# Reviewing a minibinder for an HTH crp-type domain

Target, an HTH crp-type domain-containing protein from Actinomycetota: MSRLKSTDIALADTMFLDVTGRTAKRLLEMAGESDEFQLPITQEELAGMIGASRERVNKSISSFIKLGWLSQSGEKYIILDRKQLEIRST

Starting design, a minibinder of 89 residues: RALTPGLAPDGTMTFVMPESPEAIRTAREIARELGPRWALQFVRPRGGRIAVLFIPEDGDPDEPPSEEVRRLHRRVARRFERVARRLAA

Co-folded model of the target and the binder:
């Protein structure tokens, strides 16, 4: 059943992805196919969806920026290396 | 418009613009001026662009960038803005 499969995918994310991996996955979901996007939610709401503190999510985002995978300009994000983010999210 | 400047919580500065030899030369000049406590990195996102990163050795994502770093970010952005505008014309 599709609801059960969606629940199993969410549980699998928690079991197999650390906070940083879940952060990458959520950013990719919110970006869709666009390389430039703004979060449609607050950073606190994002942290809640990921299941981590805002500080831990910020550290994950900062690591992506330092690696050159992502850029942040105010509330705008630019994906610089989508492939690396995708790898990190699996 | 042709330049998107970014400043991460750890002080990493990012400048996304159309790729050109002048952008690369300017980035290297700025890296020499900033000194060895800043690493220079290039990334090439889609669309013929280059992202220039200046990464501070001692950045702390839990502390907001200082006013000195914010001023530096603006100064560097002005230098790249001139480069990006020449290419957009």

The site spans a target helix carrying E55, N58, K59, S62, I65, K66 and L67, a strand running from S71 to S73, and a neighboring patch around G68, L80, R82 and D35. The binder meets it with the edge of its first strand, the face of its sheet and several loops.

Every structure and binding outcome here comes from computation, not experiment. Each candidate is compared with the template, the best design so far, and its changes carry forward only if it replaces that template. Changes always refer to binder residues.

## 1. P5Y and A8M

Both positions lie in the binder's first strand, where P5 makes a backbone hydrogen bond to target S73 and A8 rests against target I65. The candidate is a poorer predicted binder. It has no reliable modelled pose, so its contacts are unknown. Methionine may be too long for the space beside I65, though the tyrosine could also be responsible.

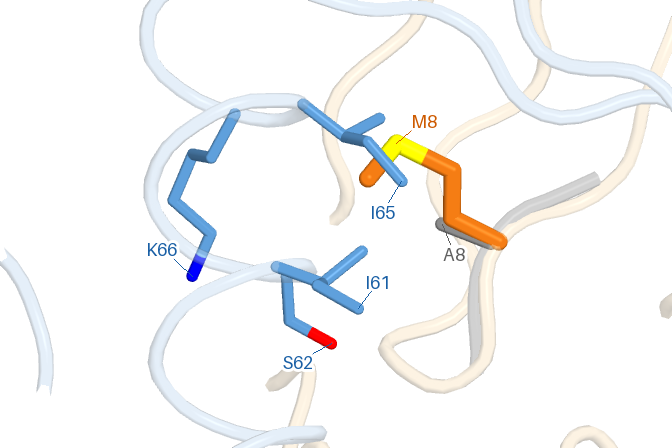
A8M, overlaid on the template's pose, near target I61, S62, I65 and K66, with the old side chain gray, the new one orange and target residues blue. In every panel, a dashed line is a polar contact in that particular model; only those that persist from model to model count as bonds in the text.

## 2. D10E and P61D

These are loop positions: D10 forms a salt bridge with target K66, and P61 sits against target S62. Together the changes are predicted to weaken binding, and the binder's placement becomes uncertain. Acids might seem suited to a helix bearing lysines, but glutamate alters the reach of the salt bridge, and aspartate gives up proline's ring and rigidity.

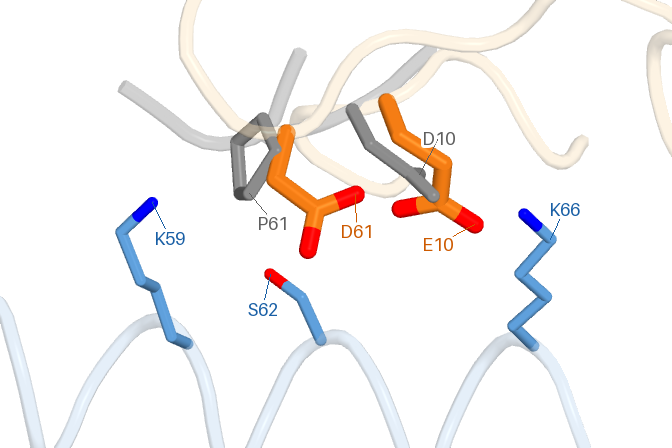
D10E and P61D beside target K59, S62 and K66.

## 3. A8V and V43H

A8 touches target I65, while V43, in the third strand, lies against target G68 and L80. This pairing makes a poorer predicted binder, with no dependable pose. Branched valine may crowd I65, or the larger, polar histidine may fit badly on the nonpolar patch.

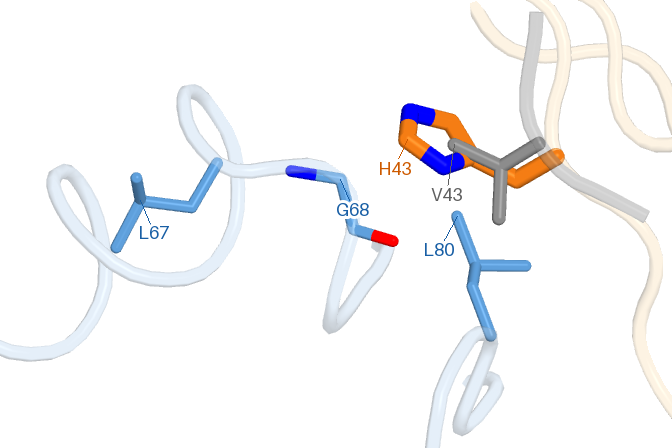
V43H with target L67, G68 and L80.

## 4. P9A, T12V and R49F

Loop residue P9 grazes target Q72, T12 in the second strand contacts target I65, and R49 in the fourth strand lightly touches target D35 and E36. Predicted binding weakens, and no clear binding mode emerges. Valine nearly matches threonine in shape but lacks its hydroxyl, alanine may loosen the loop, and phenylalanine offers little to two acids. Their effects cannot be separated.

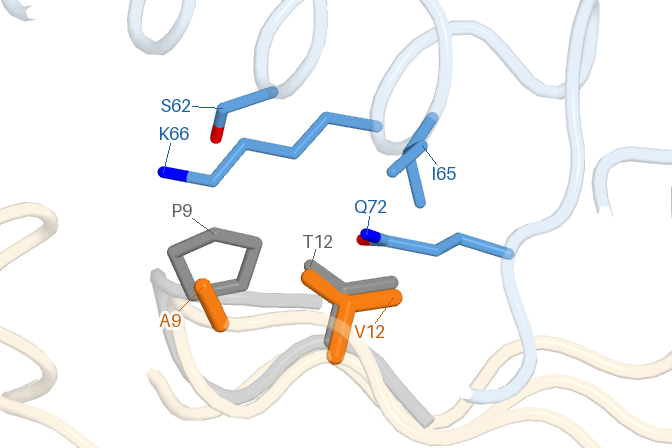
T12V and P9A near target S62, I65, K66 and Q72.

## 5. P5L and R49N

P5 bonds through its backbone to target S73, and R49 sits at the fringe of target D35 and E36. Predicted binding is about the same, so the template stays. L5 only brushes target S73 and I78, N49 makes no lasting contact, and binder T14 gains a hydrogen bond to target S71. Neither original side chain appears essential here, although the new bond may offset a loss.

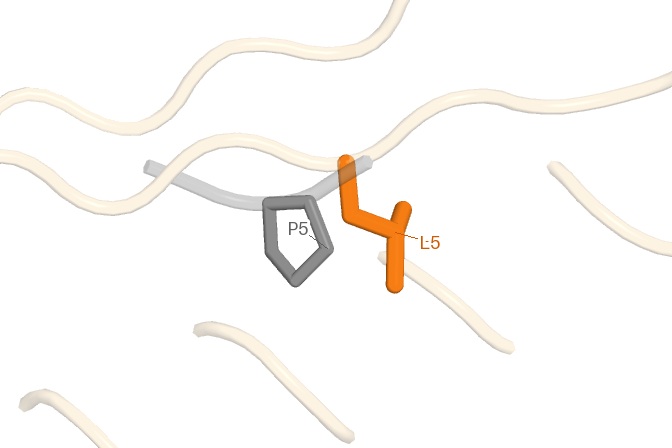
P5L, with no target residue close enough to be drawn.

## 6. A8L, T12E and P45W

A8 and T12 both press on target I65, and loop residue P45 rests on target L80. The result is a poorer predicted binder whose position on the target is unresolved. Leucine and tryptophan add bulk, while glutamate brings a charge toward a hydrophobic side chain. Every enlargement of A8 so far has accompanied a predicted loss, suggesting limited room, but none is tested alone.

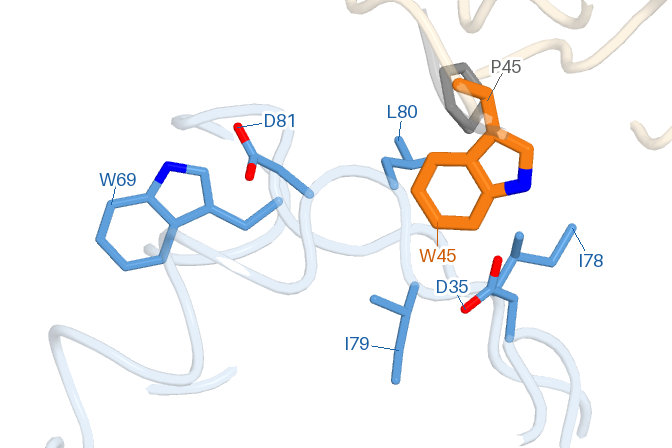
P45W, overlaid on the template's pose, among target D35, W69, I78, I79, L80 and D81.

## 7. R46S and L53Y

Loop residue R46 forms a salt bridge with target D35 while lying near the like charge of target R82. L53, in the fourth strand, skims target I65, K66 and G68. These changes are predicted to weaken binding and yield no trustworthy pose. Serine removes the possible repulsion but also the salt bridge, and tyrosine may be too large beneath the sheet.

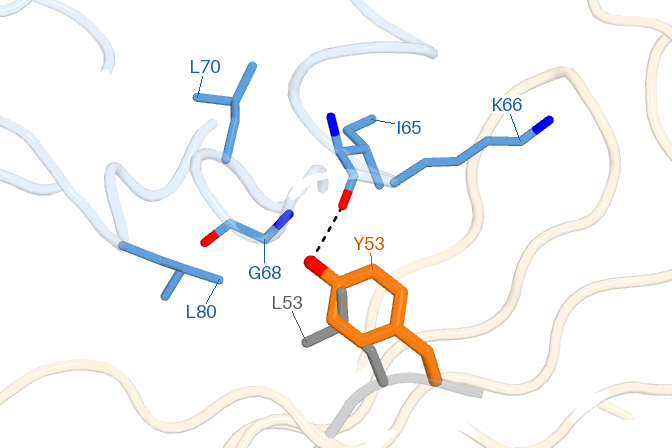
L53Y near target I65, K66, G68, L70 and L80.

## 8. E19P and R46S

The change at R46, partner of target D35, is now paired with one at E19, a loop residue with no regular target contact. Again the candidate is a poorer predicted binder without a settled pose. The shared R46S suggests that the salt bridge is worth more than relief from target R82, although proline could independently distort the binder.

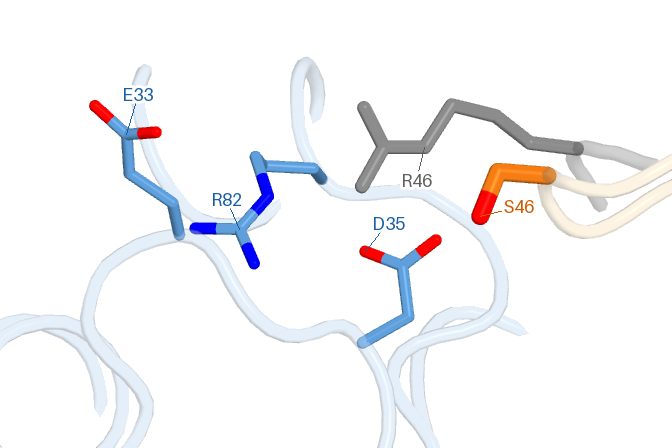
R46S, overlaid on the template's pose, beside target E33, D35 and R82.

## 9. L7S, D10Y and V43T

L7, in the first strand, pairs backbone to backbone with target Q72. D10 bridges to target K66, and V43 covers target G68 and L80. The combination is predicted to weaken binding, leaving the complex poorly defined. Serine can still make backbone bonds but may support the strand less well. Tyrosine cannot form the salt bridge, and threonine puts a hydroxyl on a nonpolar patch.

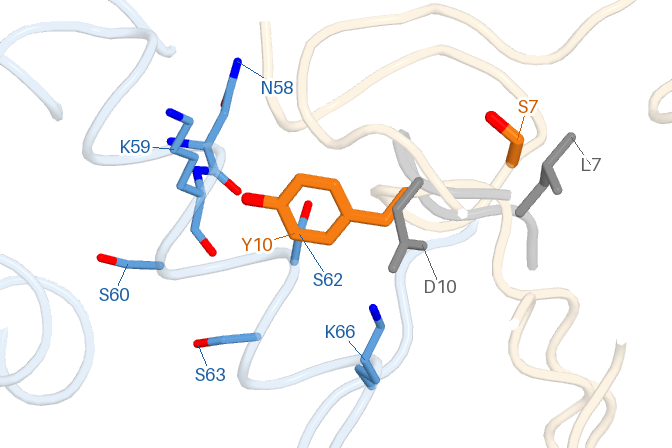
D10Y and L7S, overlaid on the template's pose, with target N58, K59, S60, S62, S63 and K66.

## 10. Q41N and D62N

Q41, in the third strand, hydrogen-bonds to the backbone of target L67, and loop residue D62 forms a salt bridge with target K59. This candidate is a far better predicted binder and becomes the template.

N62 lies against target E55 and hydrogen-bonds to target N58, while binder P61 adds contact with target N58 and K59. The shorter N41 only grazes target K66 and L67, and binder V43 and A51 loosen from target L80. Since the new contacts cluster at the loop, a neutral amide probably lets it approach E55 more comfortably than an acid does, though D62N is not isolated.

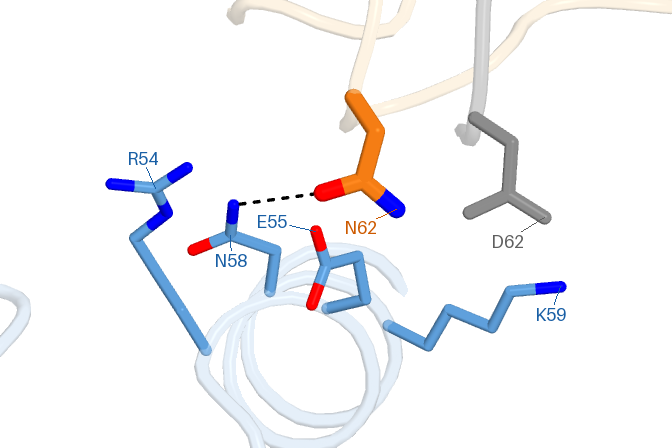
D62N with target R54, E55, N58 and K59.

## 11. L7E, P45I and A51R

L7 pairs with the backbone of target Q72, P45 contacts target L80, and A51, in the fourth strand, now just reaches L80. Predicted binding weakens sharply, and the binder cannot be placed reliably. A long, charged arginine seems ill suited to the space beside a leucine, but altering the strand edge or the loop proline may matter as much.

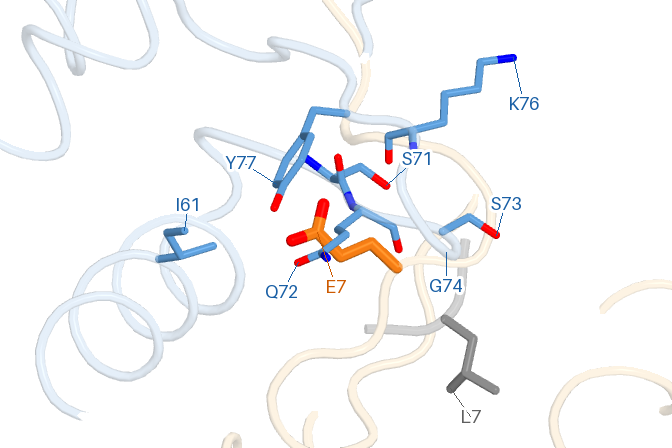
L7E, overlaid on the template's pose, near target I61, S71, Q72, S73, G74, K76 and Y77.

## 12. P5E, L7V and A51E

In this template P5 only brushes target S73, L7 bonds to the backbone of target Q72, and A51 lightly touches target L80. The candidate is a much poorer predicted binder, with an uncertain pose. Both charges at position 51 have now accompanied predicted losses, consistent with a small, nonpolar space. Valine generally suits strands, so strand preference alone would not explain the results at position 7.

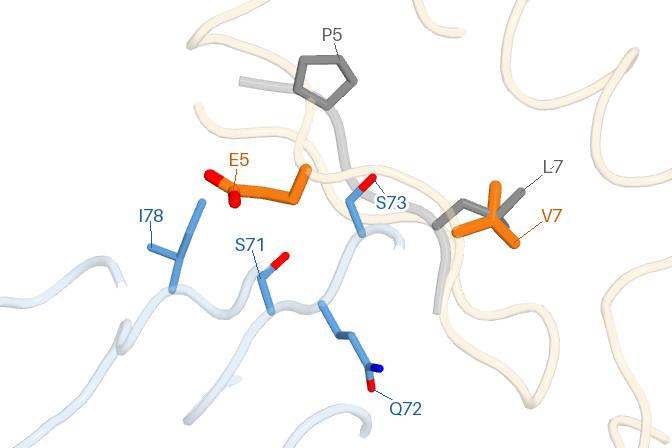
L7V and P5E, overlaid on the template's pose, alongside target S71, Q72, S73 and I78.

## 13. P5K and N62K

P5 is in slight contact with target S73, while N62 touches target E55 and bonds to target N58. The two lysines are predicted to weaken binding greatly, and no convincing arrangement emerges. K62 could in principle pair with E55, but target R54 and K59 are also nearby. Position 62 may need a short, neutral side chain, though P5K clouds that reading.

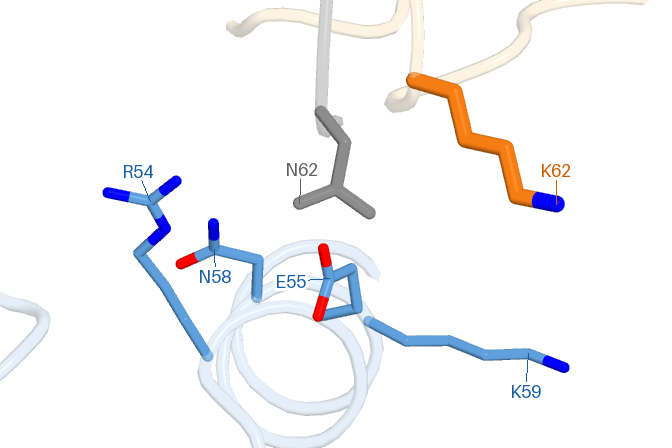
N62K beside target R54, E55, N58 and K59.

## 14. A51K and P61L

A51 borders target L80, and P61 nestles against target N58, K59 and S62. A far poorer predicted binder results, again lacking a reliable pose. Lysine repeats the pattern of large, charged residues at position 51. Leucine, like aspartate earlier, removes a proline that may hold the loop in shape against the helix.

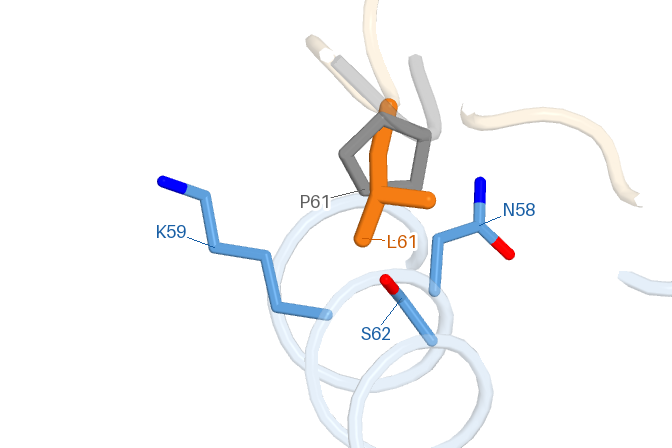
P61L, overlaid on the template's pose, against target N58, K59 and S62.

## 15. I55V and A77L

I55, in the fourth strand, leans on target K66, whereas A77, in the second helix, has no consistent target contact. The changes are predicted to weaken binding substantially. Yet V55 still touches K66, L77 stays off the interface, and binder P5, D10 and A51 gain contacts with target S73, K66 and L80, respectively. The contacts do not explain the loss; packing within the binder may be disturbed.

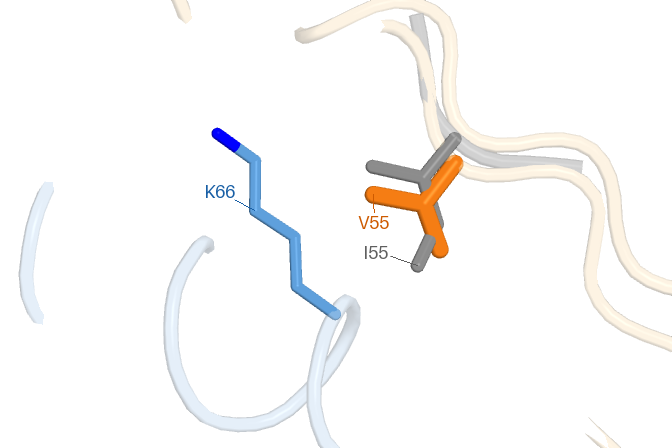
I55V next to target K66.

## 16. G6A and S20A

G6, in the first strand, lightly touches target S71, Q72 and S73. S20 lies in a loop with no sustained target contact. The candidate is a much better predicted binder, and both changes enter the template. The contacts are essentially unchanged and do not account for the gain. Alanine restricts the backbone more than glycine, so A6 may steady the pairing strand, but A20 could contribute too.

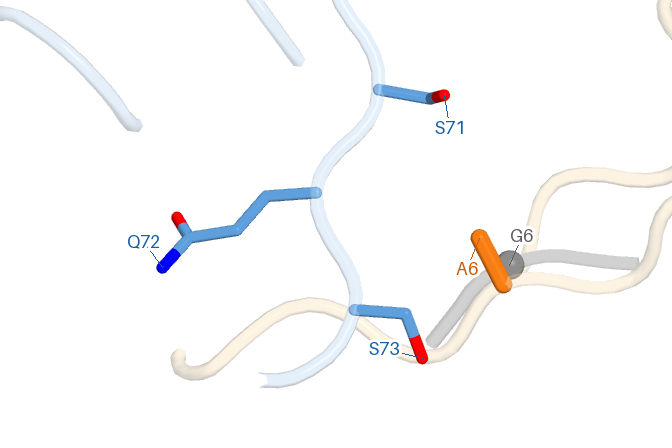
G6A alongside target S71, Q72 and S73.

## 17. R25E, W38Y and N62D

Neither R25, in the first helix, nor W38, in the third strand, contacts the target steadily. N62 rests on target E55 and bonds to target N58. Predicted binding is far weaker. D62 keeps the N58 bond but loses contact with E55, and binder L53 gains contact with target K66 and G68. Repulsion between the two acids would fit candidate 10, although E25 and Y38, both still off the interface, may affect the fold.

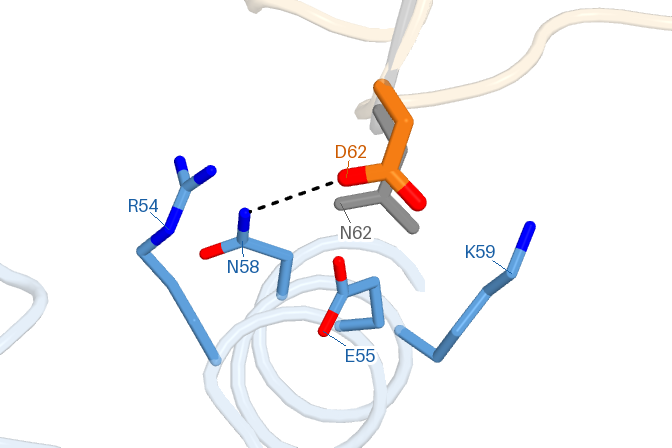
N62D with target R54, E55, N58 and K59.

## 18. D10N, I24E and N41Q

D10 now touches and hydrogen-bonds to target S62. I24, in the first helix, makes no regular target contact, and N41 grazes target K66 and L67. These changes are predicted to strengthen binding, and all are kept.

N10 preserves the S62 contacts, so this position seems not to need a charge here, and E24 stays off the interface. Q41 regains the bond to the L67 backbone, probably through its longer reach. Binder T4 also meets target I78 and binder R49 bridges to target E36, while binder R46 again approaches the like charge of target R82. No single change can be credited.

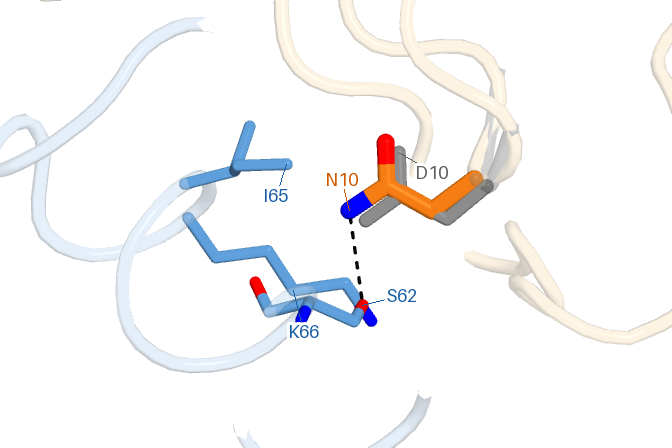
D10N near target S62, I65 and K66.

## The resulting design

Candidate 18 is the best overall, a far better predicted binder than the start, with a confidently modelled interface. It carries G6A, D10N, S20A, I24E and D62N, and position 41 is glutamine again.

Final sequence: RALTPALAPNGTMTFVMPEAPEAERTAREIARELGPRWALQFVRPRGGRIAVLFIPEDGDPNEPPSEEVRRLHRRVARRFERVARRLAA

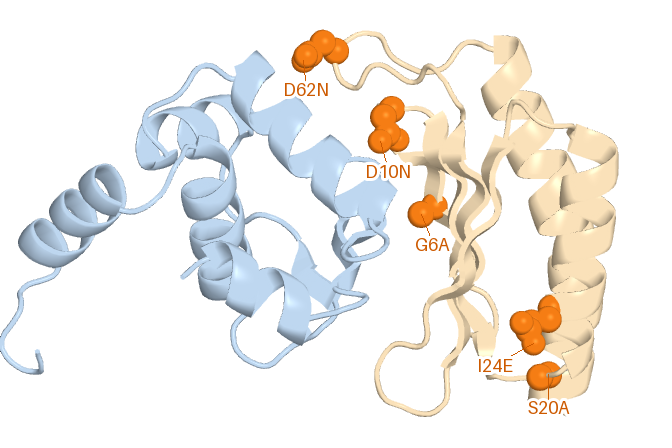
The whole final complex, with the target pale blue, the binder pale orange and side chains that differ from the start as orange spheres.

## What this target wants

Because changes always come in groups, these preferences are inferences. Along the target's strand, the predictions favor backbone bonding, from binder L7 to S73 and binder A8 to Q72 in the final model, with alanine at binder position 6. On the nonpolar surfaces they favor compact side chains: binder A8 and T12 against target I65, and binder V43, P45 and A51 around target L80.

Along the target's helix, the predictions favor proline at binder position 61 and neutral amides elsewhere: binder N62 at target E55 and N58, binder N10 at target S62, and binder Q41 reaching the target L67 backbone. Binder I55 rests on target K66. Positive charge appears to suit the acidic patch, where binder R46 and R49 engage target D35 and E36, with better evidence for R46.

The predictions argue against enlarging binder positions 8 or 51, replacing L7 or P61, putting either charge at position 62, or giving up R46. They also warrant care with residues that seem to do little at the interface, since large predicted gains and losses both arise while the changed residues keep the same contacts.